The binder, a nanobody, covered a surface of helices and loops on a CoA-binding protein from Bacteroidota. This surface mixed hydrophobic side chains with charged and polar ones.

Target sequence: MEKTTLVLGASPKPDRFAYKAVRSLQRRSIPVIAIGRKDYDLEGIKIRKGKPGDIGPVHTVTLFLNPKNQEEYYDYILSLEPARIIFNPGTWNPAFAEIASKQGIQIVNDCMLIMLNNGKF

Starting nanobody: DVQLVESGGGLVQAGGSLGLSCAASGTLSSLNIMGWYRQAPGKQREMVATSFSEGSIGYADSAKGRFTISRDNAKNTVYLQMNSLKPEDTAVYYCNYMEIGPDLSTKDYWGQGTQVTVSS

Predicted complex (target, then binder):
Amino acid sequence: MEKTTLVLGASPKPDRFAYKAVRSLQRRSIPVIAIGRKDYDLEGIKIRKGKPGDIGPVHTVTLFLNPKNQEEYYDYILSLEPARIIFNPGTWNPAFAEIASKQGIQIVNDCMLIMLNNGKF
Amino acid sequence: DVQLVESGGGLVQAGGSLGLSCAASGTLSSLNIMGWYRQAPGKQREMVATSFSEGSIGYADSAKGRFTISRDNAKNTVYLQMNSLKPEDTAVYYCNYMEIGPDLSTKDYWGQGTQVTVSS
């Protein structure tokens, strides 16, 4: 399975960090699933609201939510059983990172845009 | 509001070296990505190297092994050392400062650009 990546906190607005992340993944042909605050069709990618149950296998969850806004998603993220979670700048959450790490999930505290640029994604 | 002052461009023979500098001033964010982009005539602007304020560094494939980005956070300045320059490196090089806000919005600031010309 490719590194199918869930962008959690996705936005159709070009000035949002998550927008840049979705577009960067698209340019690299990495499969993207996007979840945000509202449904939107963004250049062939559907941003879906809520916690859809039909998104298929997810390898990587990349977070674009501050720690407070992550709280409602803890159980959802863990239920996806991702191989890793990336905490982007401004999103680091040590309490959740510890919980996820104890379940065998790789924790990455880094900027995914730079990881994509340097081949470490 | 962020202002960028670039320096270091010029004309150099193939195989030579140049160093670029970009100093940021104004209302600066502790979370930012600074970097260098370039645009050759008739081409789209492309990333060359980026540096996250907290340490991570990324390079385009064309820059790996030849270019080094470095950063002085105390001076809010980013540098690009370019070695083994080739004619295809000829471009206007732009400094970028991407501010990352607490709500995870971004705002990009761009320098005026500095011409790098590599003669064969």

Residues are numbered sequentially along each chain, not by an antibody scheme. The nanobody's CDR3 loop lay against target D15, R16, F17 and K20 and reached F64, L65 and the P89 to T91 stretch. CDR2 covered target P89, D110, I114 and N118, while framework residue M47 met target N117. All structures and binding changes described here were computed, not measured.

## L31V/G58S/Y59N

Once L31V/G58S/Y59N was introduced, binding was expected to stay level with the running best, here the starting design. Binder V31 rested on target P89, and S58 on target I114 and N117, where the old residues had made only glancing contact. Position 59 stayed peripheral, and binder D108 lost its salt bridge to target K20. Gains and losses may have cancelled, and the mutant was not kept.

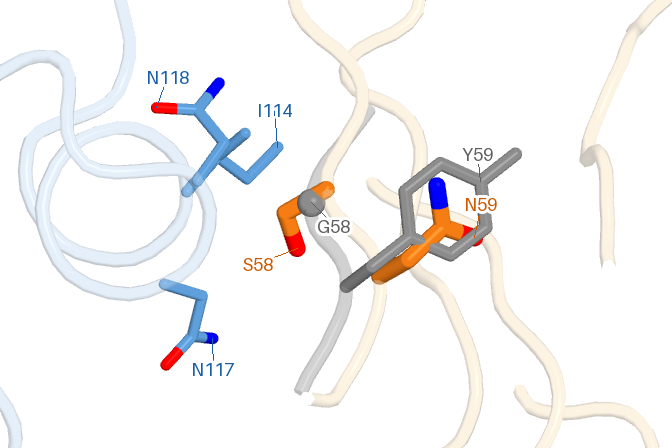
G58S/Y59N near target I114, N117 and N118, with old side chains gray, new ones orange and target residues blue. These views use one predicted model apiece and draw its polar contacts as dashes; the text follows the consensus of the predictions, so the two can differ.

## L31V/F52I/S105I

L31V/F52I/S105I left the predicted interaction essentially undisturbed. Binder V31 again met target P89, and I105 settled against target D15 and R16. Position 52 kept target I114 but exchanged P89 for C111. The redistributed packing brought no net benefit and was not carried forward.

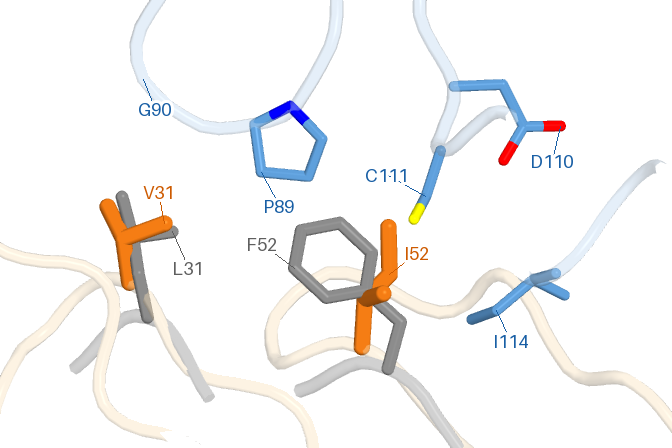
F52I and L31V near target P89, G90, D110, C111 and I114.

## M98F

Compared with the running best, M98F was predicted to bind far more weakly. The flexible methionine had lain against target K20, whereas the mutant could not be placed reliably. No new contacts were therefore available to explain the loss, and the mutant was set aside.

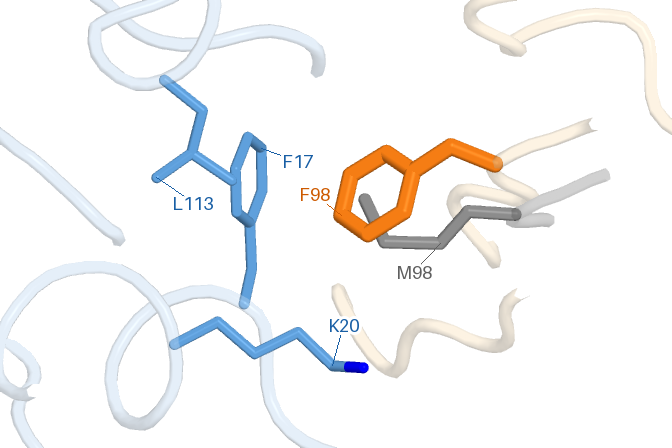
M98F near target F17, K20 and L113.

## I100Y/S105I/T106S

With I100Y/S105I/T106S in place, modelled engagement of the target was far worse, and no dependable binding arrangement emerged. Binder I100 had covered target F17 and P89, while T106 had touched F17 and hydrogen-bonded to the backbone of target D15. Because S105I had been tolerated earlier, the other replacements were likelier causes, although neither was isolated.

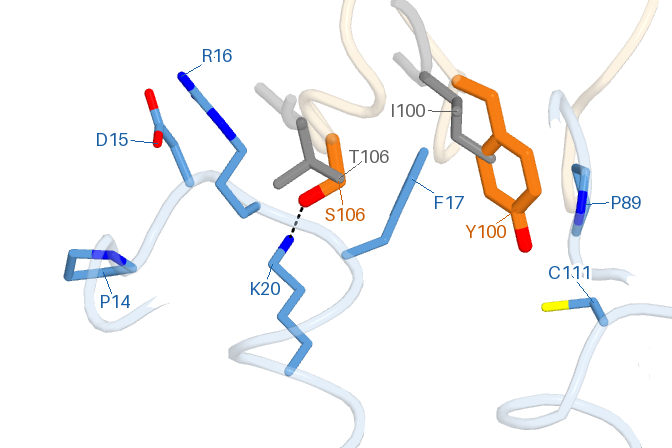
T106S and I100Y near target P14 to F17, K20, P89 and C111.

## D103S/T106K

The predicted interaction of D103S/T106K lost much strength against the running best, and the mutant's placement was uncertain. D103S removed the carboxylate that had paired with target R16. T106K removed the hydroxyl bonded to the backbone of target D15. Both also made CDR3 more positive beside target R16 and K20, which may have compounded the loss.

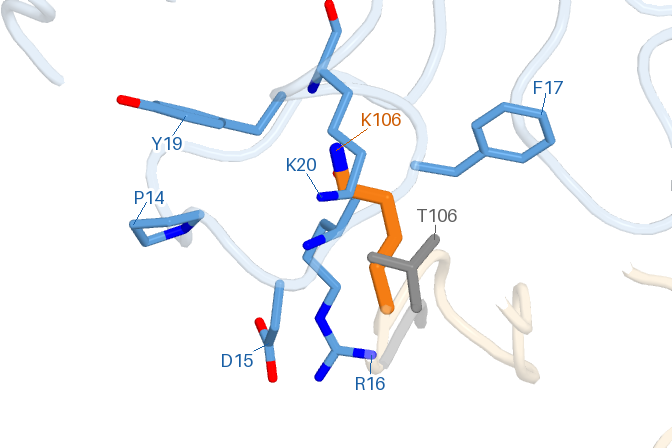
T106K laid onto the earlier design's pose, near target P14 to F17, Y19 and K20.

## G55R

On this prediction, G55R made binding far stronger, and the mutant became the running best. The CDR2 glycine had made no lasting contact, whereas R55 formed a backbone hydrogen bond to target K120. That bond alone did not readily explain so large a gain. Replacing a flexible glycine may also have steadied the loop.

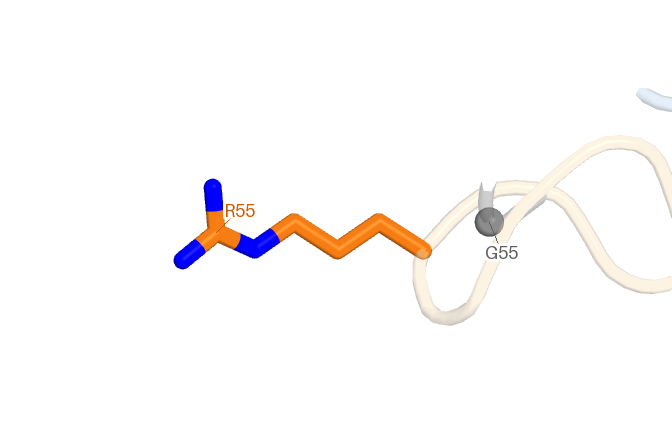
G55R, with no target residue close enough to be drawn.

## F52L/G101L/S105G

Once F52L/G101L/S105G was added, binding was expected to increase, and all three replacements were carried forward. Binder L52 lay on target P89 as the phenylalanine had. Position 101 still lacked a stable contact, and position 105 still only grazed target D15 and R16. The contacts neither explained the gain nor singled out a replacement.

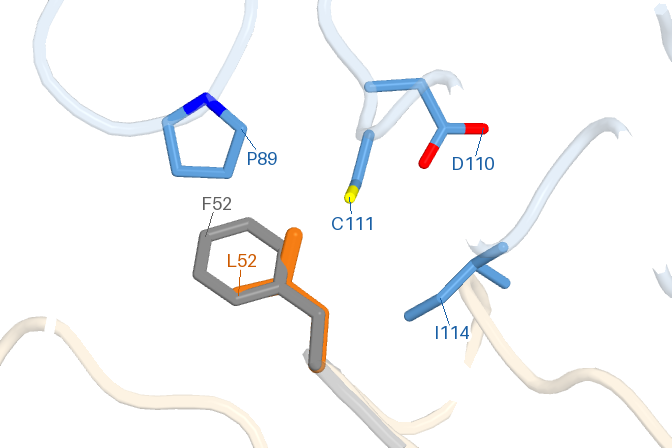
F52L near target P89, D110, C111 and I114.

## L52R

Due to L52R, the modelled interaction was severely undermined. The arginine still reached target P89, and binder T50 gained a hydrogen bond to target N117, so lost contacts were not the evident cause. A charged group was probably costly on a largely nonpolar patch that had accepted phenylalanine, isoleucine and leucine.

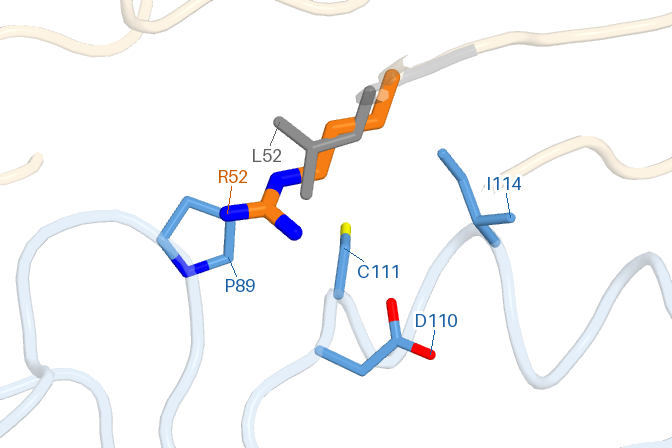
L52R near target P89, D110, C111 and I114.

## S56I

Against the running best, S56I gave weaker predicted binding. The serine's hydrogen bond to target D110 gave way to packing against D110 and I114. Binder T50 gained a hydrogen bond to target N117, but binder Y59 lost its backbone pairing with that residue. A hydroxyl seemed a better neighbor for the target's carboxylate than a hydrocarbon.

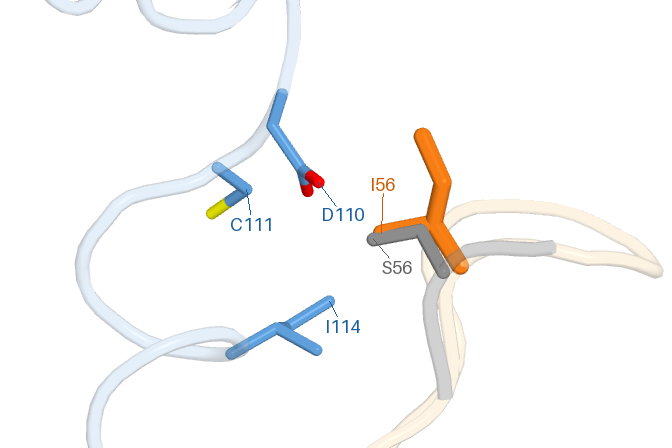
S56I near target D110, C111 and I114.

## L104V/G105P

With L104V/G105P in place, the target was predicted to be engaged far less well, and no reliable complex was obtained. Binder L104 had nestled among target F64, L65, G90 and T91, with its backbone bonded to that of target F17. The shorter valine may have underfilled this site, or proline at the neighboring, lightly contacting position may have distorted the loop.

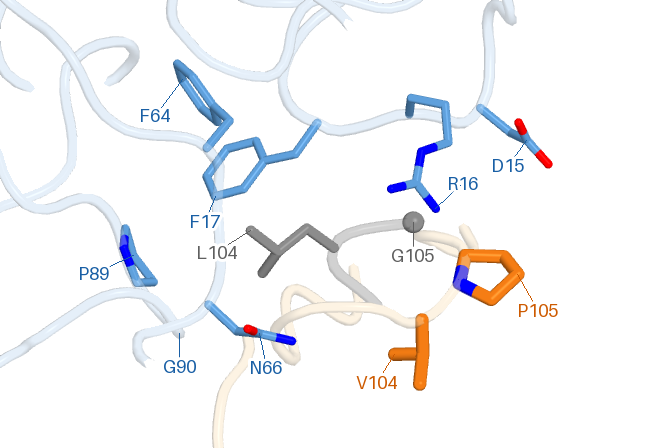
L104V/G105P laid onto the earlier design's pose, near target D15 to F17, F64, N66, P89 and G90.

## I100L

The computed interaction of I100L lost a great deal of strength against the running best. Leucine touched target F17 and P89 just as isoleucine had, so the contacts left the loss unexplained. Since these side chains differ only in branching, isoleucine may have provided a closer fit or a better CDR3 conformation.

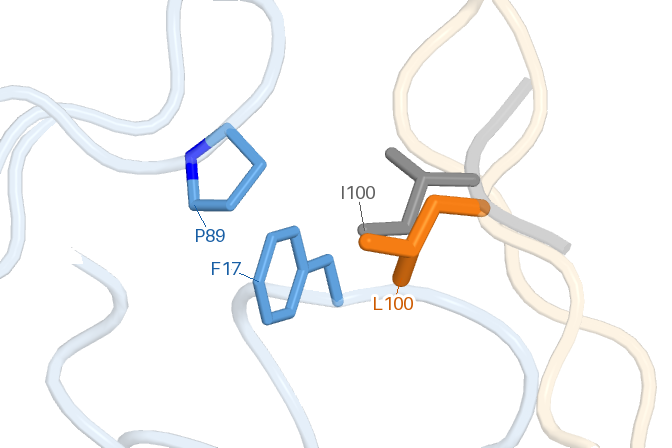
I100L near target F17 and P89.

## G58A/M98F

According to the prediction, G58A/M98F made binding stronger, and it became the running best. Binder A58 sat against target N117 and N118, which the glycine had only skimmed. F98 kept the methionine's contact with target K20 but not with F17. The gain came although binder Y59 lost its backbone bond to target N117, and binder D108 its salt bridge to target K20.

M98F alone had fared far worse in the starting design. Its effect thus appeared to depend on G58A or on the replacements adopted in between.

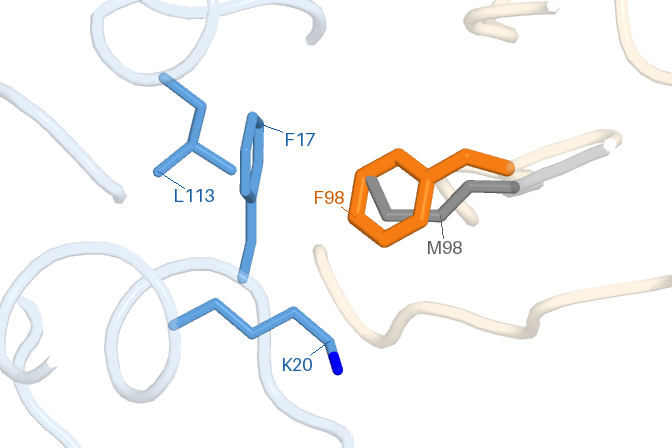
M98F near target F17, K20 and L113.

## L31E/T106R

Once L31E/T106R was introduced, binding was expected to fall sharply. Binder E31 stayed on target P89 and added a hydrogen bond to the backbone of target G90. R106 still touched target F17, but lost the threonine's hydrogen bonds to D15 and brought a positive charge close to K20. Contacts also rearranged around target N66, I114, N117 and N118. The lost bonds and charge repulsion suggested T106R as the main cause, though L31E could not be excluded.

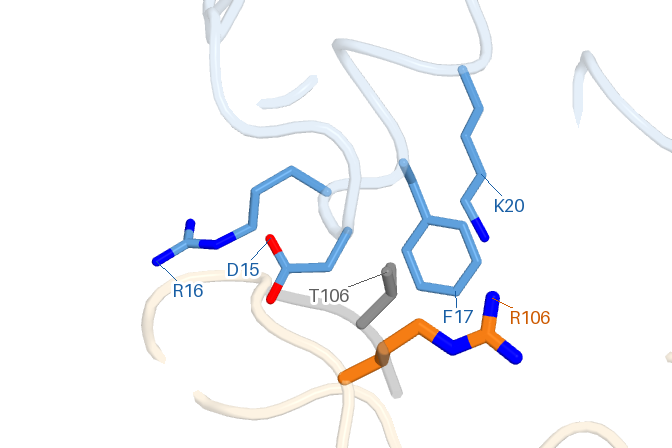
T106R near target D15, R16, F17 and K20.

## Y59S/L104D

Due to Y59S/L104D, the predicted interaction was greatly weakened, and the nanobody bound in a different orientation. Position 104 left its site at target F64, L65 and G90, lost its backbone bond to F17, and formed salt bridges with target K20 and R23. Position 59, formerly brushing target N117, made a backbone hydrogen bond to target N109. The new polar contacts apparently could not substitute for the leucine's hydrophobic fit.

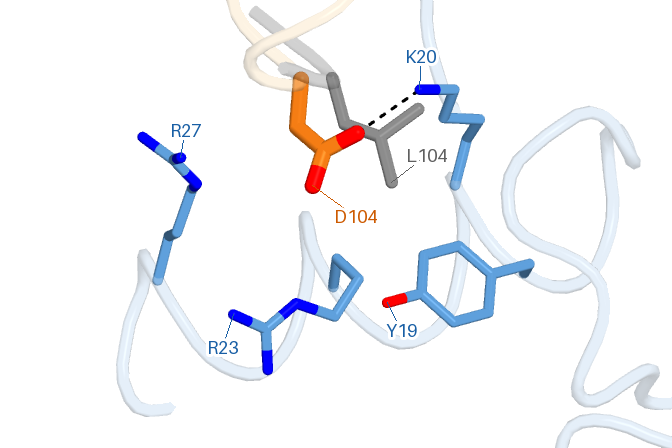
L104D with the old binder laid onto the new pose, near target Y19, K20, R23 and R27.

## F98G/D108G

Relative to the running best, F98G/D108G was far weaker in the model. Binder F98 had leaned on target K20, with D108 at the edge of contact. Neither glycine held on to the target, and the nanobody shifted. Both lost packing and a more flexible CDR3 were plausible causes.

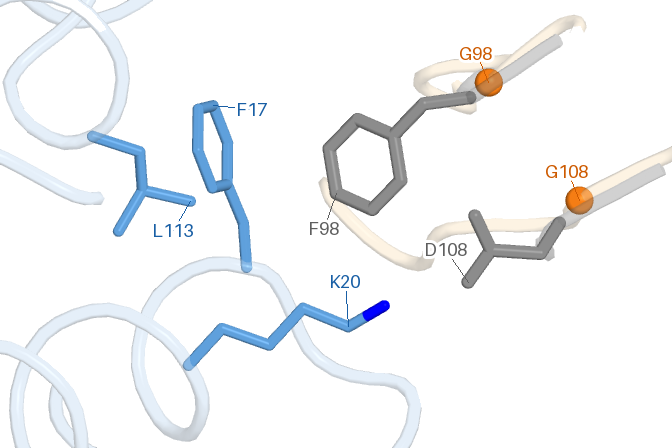
F98G/D108G near target F17, K20 and L113.

## D103Y

With D103Y in place, predicted engagement was worse than with the running best. The aspartate had held target R16 through a salt bridge and a backbone hydrogen bond, whereas tyrosine scarcely reached it. Charge pairing appeared more useful here than aromatic bulk.

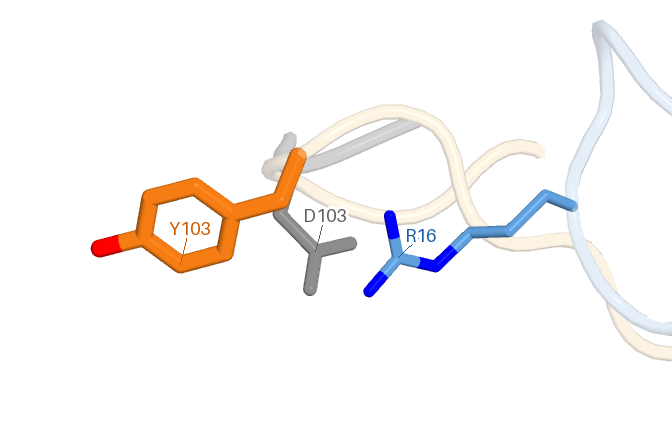
D103Y near target R16.

## What the target favored

The best design overall carried F52L/G55R/G58A/M98F/G101L/S105G. It was predicted to bind far better than the starting nanobody, with a confidently modelled interface.

Final nanobody: DVQLVESGGGLVQAGGSLGLSCAASGTLSSLNIMGWYRQAPGKQREMVATSLSERSIAYADSAKGRFTISRDNAKNTVYLQMNSLKPEDTAVYYCNYFEILPDLGTKDYWGQGTQVTVSS

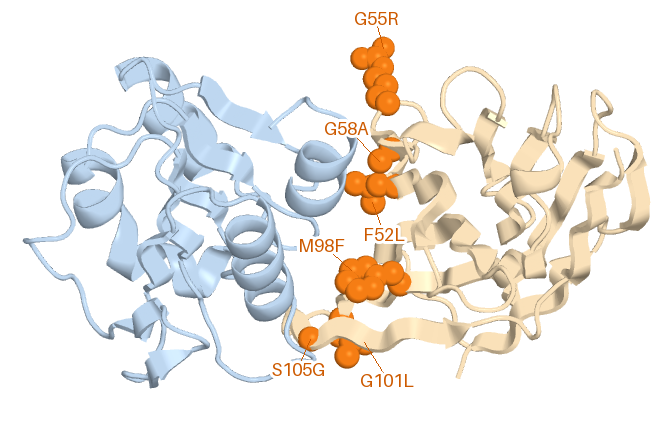
The final complex, with the target pale blue, the binder pale orange and side chains that differ from the start as orange spheres.

In CDR3, the predictions favored leucine at 104 against target F64, L65 and G90, and specifically isoleucine at 100 over target F17 and P89. Beside these hydrophobic contacts, they favored aspartate at 103 for target R16 and threonine at 106 for the backbone of target D15. Position 98 suited a large nonpolar side chain against target K20, although phenylalanine succeeded only in the later background. The evidence for positions 104 and 106 came from combined replacements.

In CDR2, the predictions favored a hydrophobic residue at 52, a small hydrogen-bond donor at 56 for target D110 and, alongside F98, alanine at 58 by target N117 and N118. Arginine at 55 gave the only gain traceable to a single replacement, though its bond to target K120 was not among the final contacts.

The predictions argued against arginine at binder position 52, positive charge at 106, a shorter or acidic side chain at 104, and stripping both 98 and 108 to glycine. Even a conservative change could be costly where CDR3 met target F17 and P89.